Interviewer: The target is a STAS/SEC14 domain-containing protein from Hymenobacter, and the site is a mostly helical stretch of its surface.

The target sequence: MRLLDLYNQDEQLYCSIQLDRANEWIYATWMGYVPTDDAERGAEAYLSSLKHFTCPYLLNDNSRISGPWFDSTTWLEHVWAPVASELGLRYIAHVTPPDMLDTTADVADRRPFGNQFELQIFDDMAAAQEWLHSKQQLIRQAG

The starting design, an 80-residue minibinder: SEYERLMSEVKSRARELMRKQEERIRREAAAGDPRAAVALRAIARGTGGAEVTAVSTEDEIRQFREIARLLRRAILLDPQ

Backbone model:
Amino acid sequence: MRLLDLYNQDEQLYCSIQLDRANEWIYATWMGYVPTDDAERGAEAYLSSLKHFTCPYLLNDNSRISGPWFDSTTWLEHVWAPVASELGLRYIAHVTPPDMLDTTADVADRRPFGNQFELQIFDDMAAAQEWLHSKQQLIRQAG
Amino acid sequence: SEYERLMSEVKSRARELMRKQEERIRREAAAGDPRAAVALRAIARGTGGAEVTAVSTEDEIRQFREIARLLRRAILLDPQ
């Protein structure tokens, strides 16, 4: 189910947010060059989706971005993450372009979101999906 | 709209706070604080929120929490 599509100044689609009903997660897809302002707009749109659909699971697909990495952990950690956590986010599977795997994994190893929710980095979509399924199984067994 | 006003304020306050925080961290790194130097490199790379948090002042953390609460209010007002 499409929730929102975001277009940059050149009217190119750069972020799409969908509810995957079959897998019971939110699927955010990013493509092309995404400067800081556009990235923040998409992150805020995701929060609006959580207002309507309490969903602990985010599949964040950055596999098609180009240019610099824009996951600024300062804004994400101190402003975005507390709101996302309060709205129910628990697990992010982040899919990165293969050439950015080491840099992005180094960020995840520092646990920039602390205990607010878990972040795991992948360069393979199937592995990211399997990880989210494993977390869903853990929550269902615990609850 | 009130949503648009609040979102604009969130972005403005967050950018100003991060700019002031980076300026403070840069001064402390120049004064030889090794944790400030690590945090400054993390800021430059756009990574390492934990390193920045480790050197954040209580006042800076409090201001970030205020901005986060403002963002939450804005999200609840989003007409979408």

Designer: The site mixes nonpolar residues, including L47, W75, V79 and V83, with charged ones such as E44, K51, E86 and R110. All structures here are computer models, and every binding effect is predicted from them, not measured.

Interviewer: In binder helix 4, F64L shrinks a phenylalanine resting against target H78 and V79. Does this mutant bind more tightly than the starting design?

Designer: No, less tightly, by prediction. Leucine keeps H78 but loses V79, so it probably fills this space less well than the ring does.

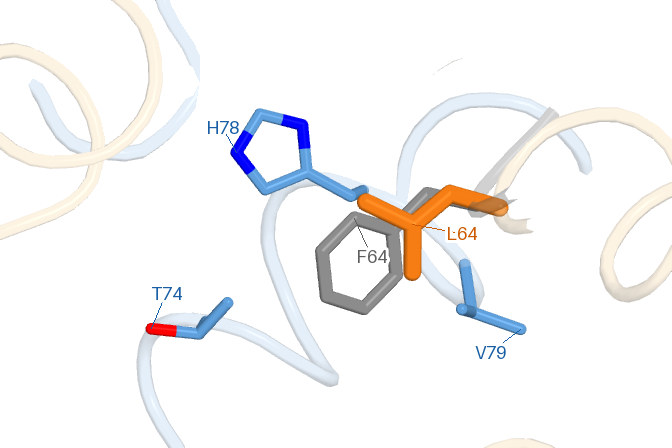
F64L near target T74, H78 and V79, with the old side chain gray, the new one orange and target residues blue. Only one of the repeated predictions is pictured each time, with dashes for its possible hydrogen bonds; the text follows the consensus of the predictions, so the two can differ.

Interviewer: G49D/E51D alters helix 3, where G49 makes a backbone hydrogen bond to target T73 and E51 forms a salt bridge with target R110. What would you anticipate?

Designer: A predicted decline. Both aspartates only graze the target. Losing the hydrogen bond and the bridge may be the cost, though neither edit is isolated.

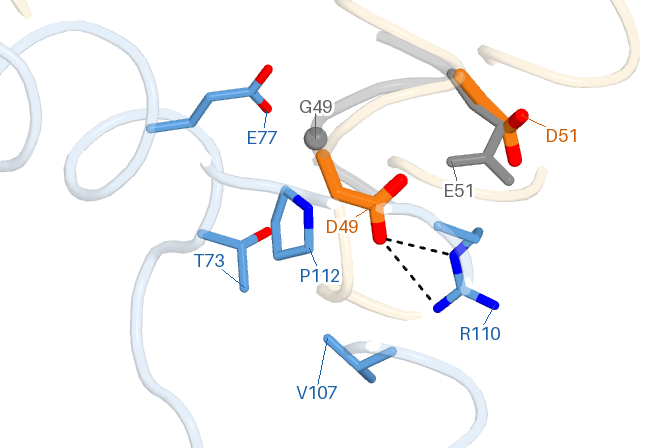
G49D/E51D with target T73, E77, V107, R110 and P112.

Interviewer: R15K/D78Y replaces a helix 1 arginine paired with target D37 and E40, and a loop aspartate hydrogen-bonded to target S48 and, by a backbone bond, K51. Is binding preserved?

Designer: No, predicted binding is reduced. The lysine finds no lasting partner, the tyrosine only brushes K51, and binder Q80 loses its backbone bond to target H52. Polar losses at either place could be responsible.

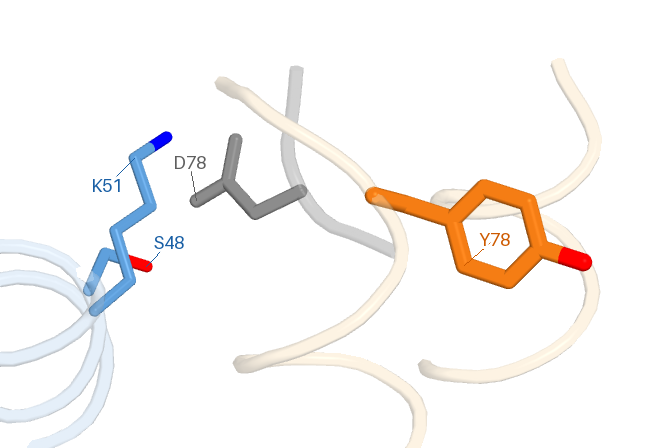
D78Y beside target S48 and K51.

Interviewer: Would F64K, replacing that ring against target H78 and V79, disrupt binding?

Designer: Yes, predicted binding is severely disrupted. The binder cannot be placed reliably, so there are no new contacts to read. A charge is probably costly where a nonpolar ring covered the target.

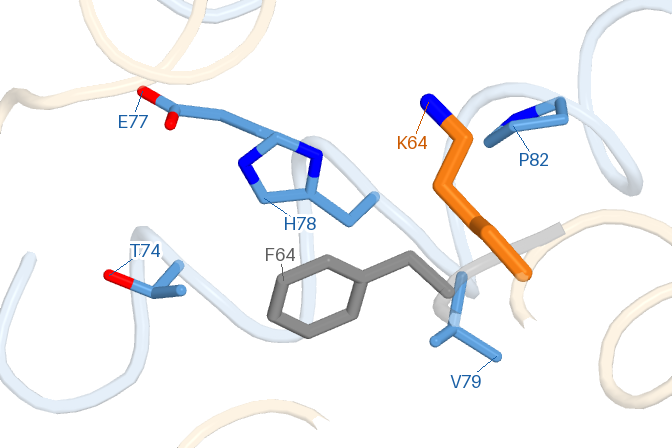
F64K with target T74, E77, H78, V79 and P82.

Interviewer: V52D/F64L changes a helix 3 valine that skims target T74, along with the same ring on H78 and V79. Does stronger binding result?

Designer: No, modelled binding weakens. The aspartate hydrogen-bonds to T74, and the leucine touches T74, H78 and V79. However, binder T47 leaves target V107, and binder T53 loses its hydrogen bond to H78. Helix 3 may be unsettled, or leucine may be a poor substitute even when it reaches V79.

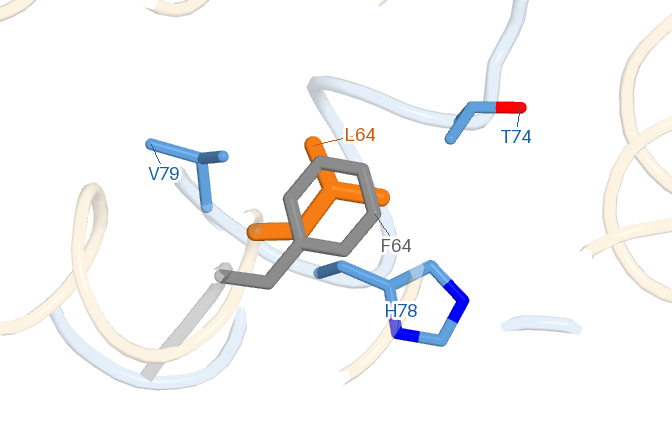
F64L, from V52D/F64L, beside target T74, H78 and V79.

Interviewer: In helix 4, A68G/L76M replaces an alanine against target V79 and a leucine just reaching target K51. Does this mutant bind more tightly?

Designer: No, it is expected to bind less tightly. Methionine settles against K51 and binder I75 gains target S48, but glycine gives up V79 and binder R72 loses target V83. Glycine removes a packing methyl group and tends to loosen helices, which may outweigh the gains.

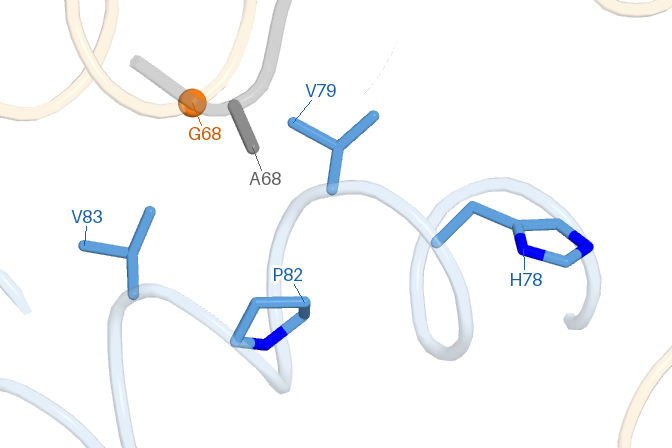
A68G with target H78, V79, P82 and V83.

Interviewer: E51D/I75K shortens the partner of target R110 and replaces a helix 4 isoleucine that lies against target L47, with a backbone bond to target K51. What do you expect?

Designer: A large predicted decline. Aspartate keeps the salt bridge, while lysine touches target E44 and L47 and hydrogen-bonds to target S48 and the E44 backbone. Those contacts alone don't explain the drop. My guess is that partly burying a charge beside L47 costs more than the bonds repay.

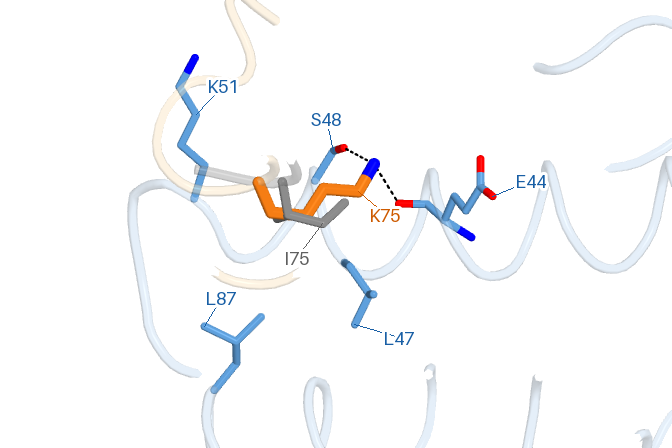
I75K among target E44, L47, S48, K51 and L87.

Interviewer: A14Y enlarges a helix 1 alanine that hardly reaches target W75. Is binding preserved?

Designer: Preserved and improved in the prediction, so this becomes the running best. Tyrosine lies against target W75 and V79 and hydrogen-bonds to the W75 backbone. Binder R15 loses its bridge to target E40, and binder M18 leaves W75, but a broad ring anchored by its hydroxyl apparently more than compensates.

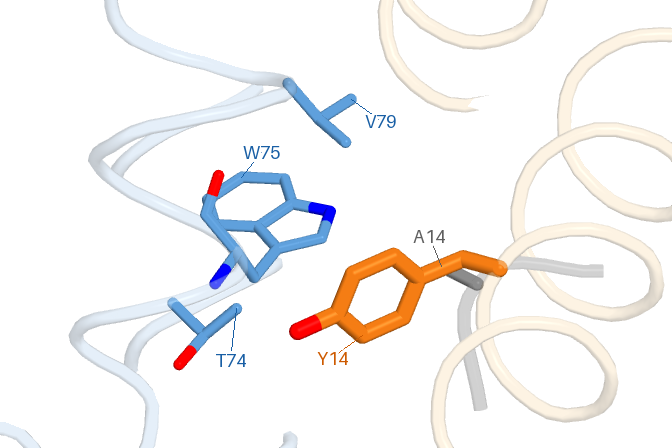
A14Y beside target T74, W75 and V79.

Interviewer: M7V/D78E changes a helix 1 methionine lying on target E44, and the aspartate bonded to target S48 and K51. Would that disrupt binding?

Designer: Yes, computed binding falls sharply. Glutamate keeps both hydrogen bonds, whereas valine scarcely reaches E44. Added contacts, from binder A50 to target R110 and binder F64 to target T74, don't rescue it. I suspect the valine, which is shorter and less suited to a helix, though the edits come together.

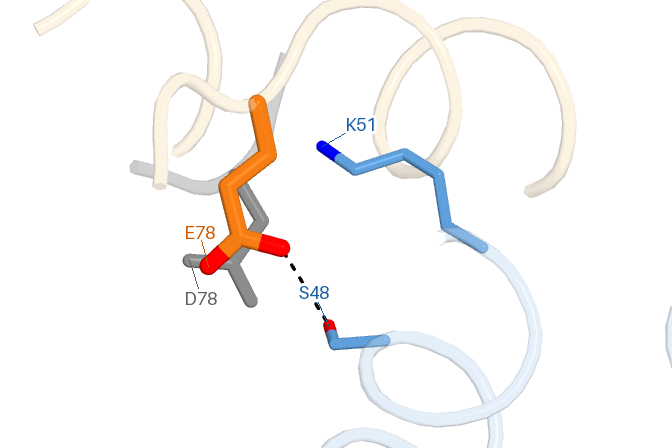
D78E, from M7V/D78E, with target S48 and K51.

Interviewer: A44E/V52A edits binder helices 2 and 3, at positions with no steady hold on the target in the running best. Does it strengthen binding?

Designer: No, predicted binding about matches the running best, which stays. Neither new residue engages the target, which probably explains the indifference.

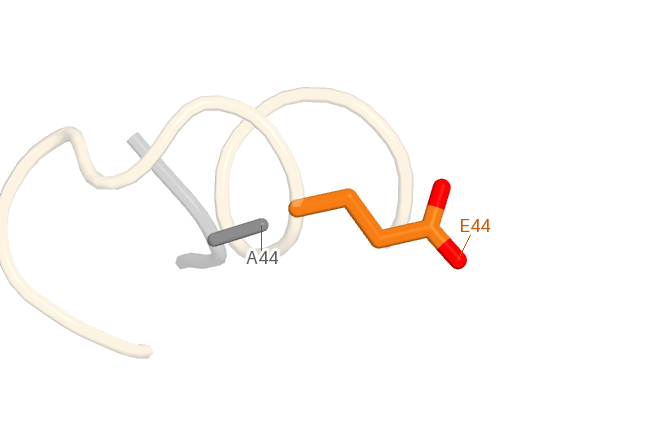
A44E, with the old binder laid onto the new pose and no target residue close enough to draw.

Interviewer: Y14H/T53S replaces the tyrosine on target W75 and V79, and a helix 3 threonine hydrogen-bonded to target E77 and H78. Is binding tighter than in the running best?

Designer: No, it is modelled as less tight. Histidine still touches W75 but loses V79 and the backbone bond, and serine keeps only E77. Both smaller side chains seem to leave useful surface uncovered.

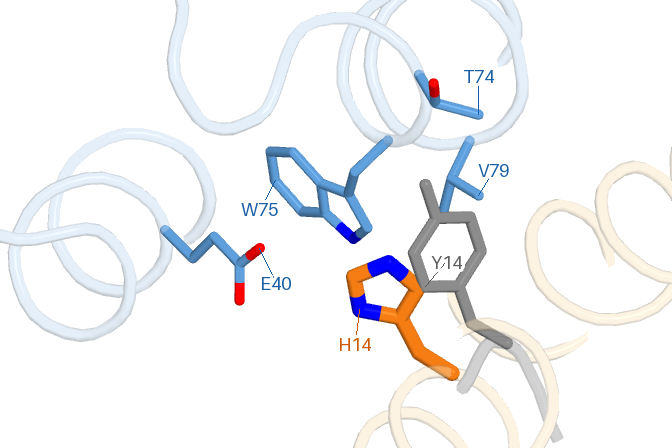
Y14H with target E40, T74, W75 and V79.

Interviewer: In helix 4, R72K/L77A swaps an arginine that touches target V83 and pairs with target E86, and trims a leucine grazing target K51. What would you anticipate?

Designer: A predicted improvement, and both edits join A14Y in the running best. Lysine keeps the V83 contact and the salt bridge, while alanine makes no lasting contact. The contacts don't explain the gain, and neither edit can take sole credit.

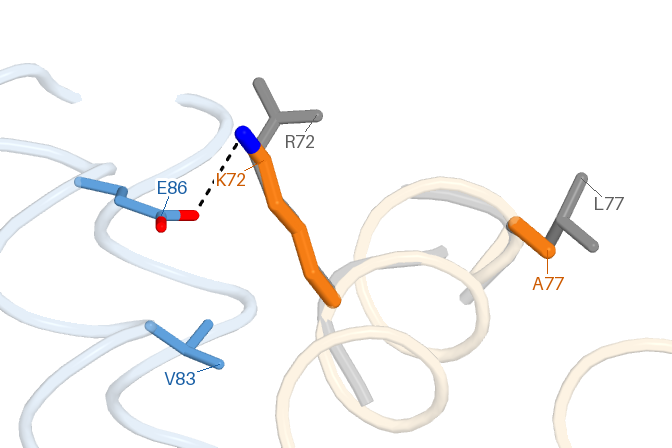
R72K/L77A with target V83 and E86.

Interviewer: E51D/D78E changes two binder acids: E51, now only brushing target R110, and D78, bonded to target S48 and K51. Is binding preserved?

Designer: Yes, essentially preserved in the prediction, and the running best stays. Aspartate bridges to R110, and glutamate keeps both bonds. This tolerance points toward I75K and M7V as the causes of the earlier large drops, although the background differs.

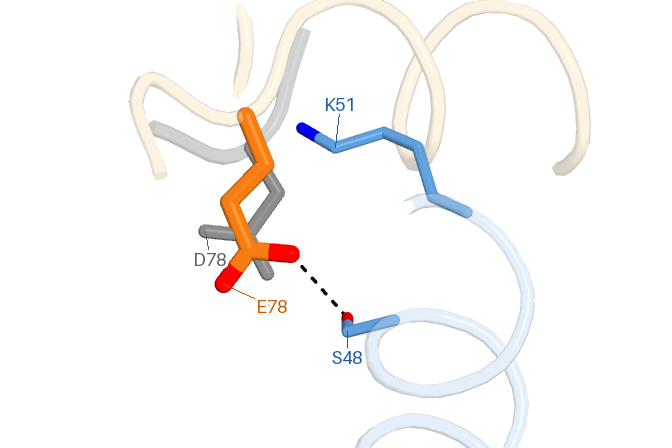
D78E, from E51D/D78E, beside target S48 and K51.

Interviewer: I67V/D78Y trims a helix 4 isoleucine on target V79 and again replaces the aspartate bonded to S48 and K51. Would binding be disrupted?

Designer: Yes, predicted binding suffers. Valine still meets V79. Tyrosine keeps the backbone bond to K51 but leans on S48 without hydrogen-bonding, and binder I75 trades its K51 bond for contact with S48. Both mutants containing D78Y lose the S48 hydrogen bond, suggesting that it matters.

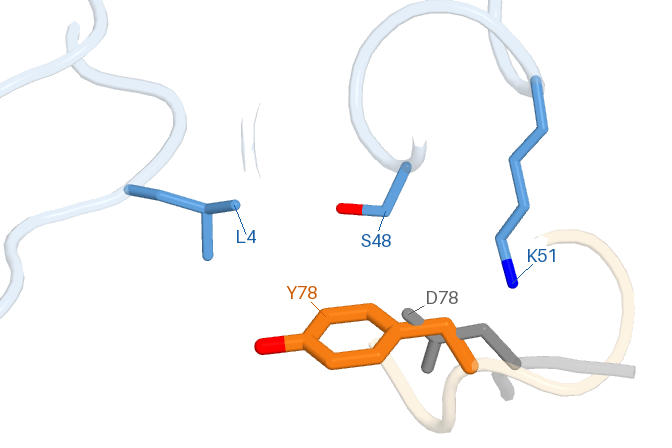
D78Y with target L4, S48 and K51.

Interviewer: S56V/L70I changes a loop serine and a helix 4 leucine, neither in regular contact with the target. Does it bring stronger binding?

Designer: Yes, stronger binding is predicted, and both edits are carried forward. Valine just reaches target H78, while isoleucine stays off the target. Binder K72 adds packing against target E86, and binder T53 loses its hydrogen bond to H78. A subtle reseating is possible, but these contacts give no clear explanation.

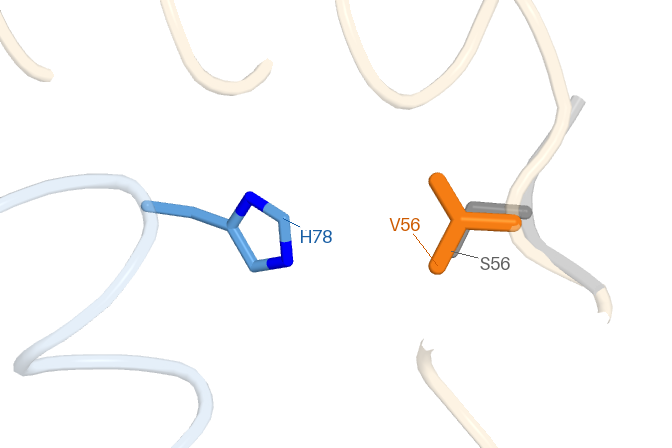
S56V near target H78.

Interviewer: D78N/Q80R alters the binder's tail, where D78 bonds to target S48 and K51, and Q80 makes a backbone bond to target H52. Does this mutant bind more tightly?

Designer: No, about as tightly by prediction, so the running best stays. All those bonds persist. Position 78 apparently needs hydrogen bonding more than charge, and a backbone bond at 80 can survive a different side chain.

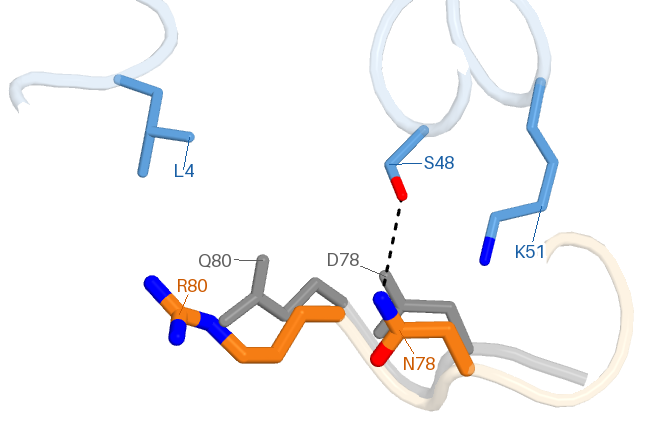
D78N/Q80R with target L4, S48 and K51.

Interviewer: Which design is best overall?

Designer: The one carrying A14Y/S56V/L70I/R72K/L77A. It is predicted to bind far better than the start, with a confidently modelled interface.

Its sequence: SEYERLMSEVKSRYRELMRKQEERIRREAAAGDPRAAVALRAIARGTGGAEVTAVVTEDEIRQFREIARILKRAILADPQ

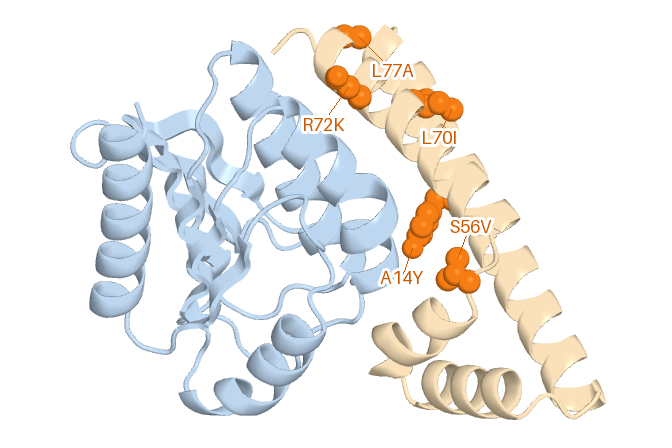
The whole final complex, with the target pale blue, the binder pale orange and side chains that differ from the start as orange spheres.

Interviewer: What does this target want from a binder?

Designer: The predictions favor nonpolar cover over the target's helical patch. Binder Y14 is the clearest gain, with a ring against target W75 and V79 and a hydrogen bond to the W75 backbone. In helix 4, they favor phenylalanine at 64 against target T74 and H78, nonpolar residues at 67, 68 and 71 around target V79, and isoleucine at 75 on target L47.

Around that core, they favor keeping binder M7 and K11 against target E44, T53 bonded to target E77, a positive residue at 72 for target E86, and aspartate, glutamate or asparagine at 78 for target S48. Binder V56, I70 and A77 are worth keeping, though their roles are unclear.

They disfavor leucine and especially lysine at binder position 64. With less certainty, because the edits come in pairs, they also disfavor lysine at 75, valine at 7, histidine at 14, aspartate at 49, glycine at 68 and tyrosine at 78.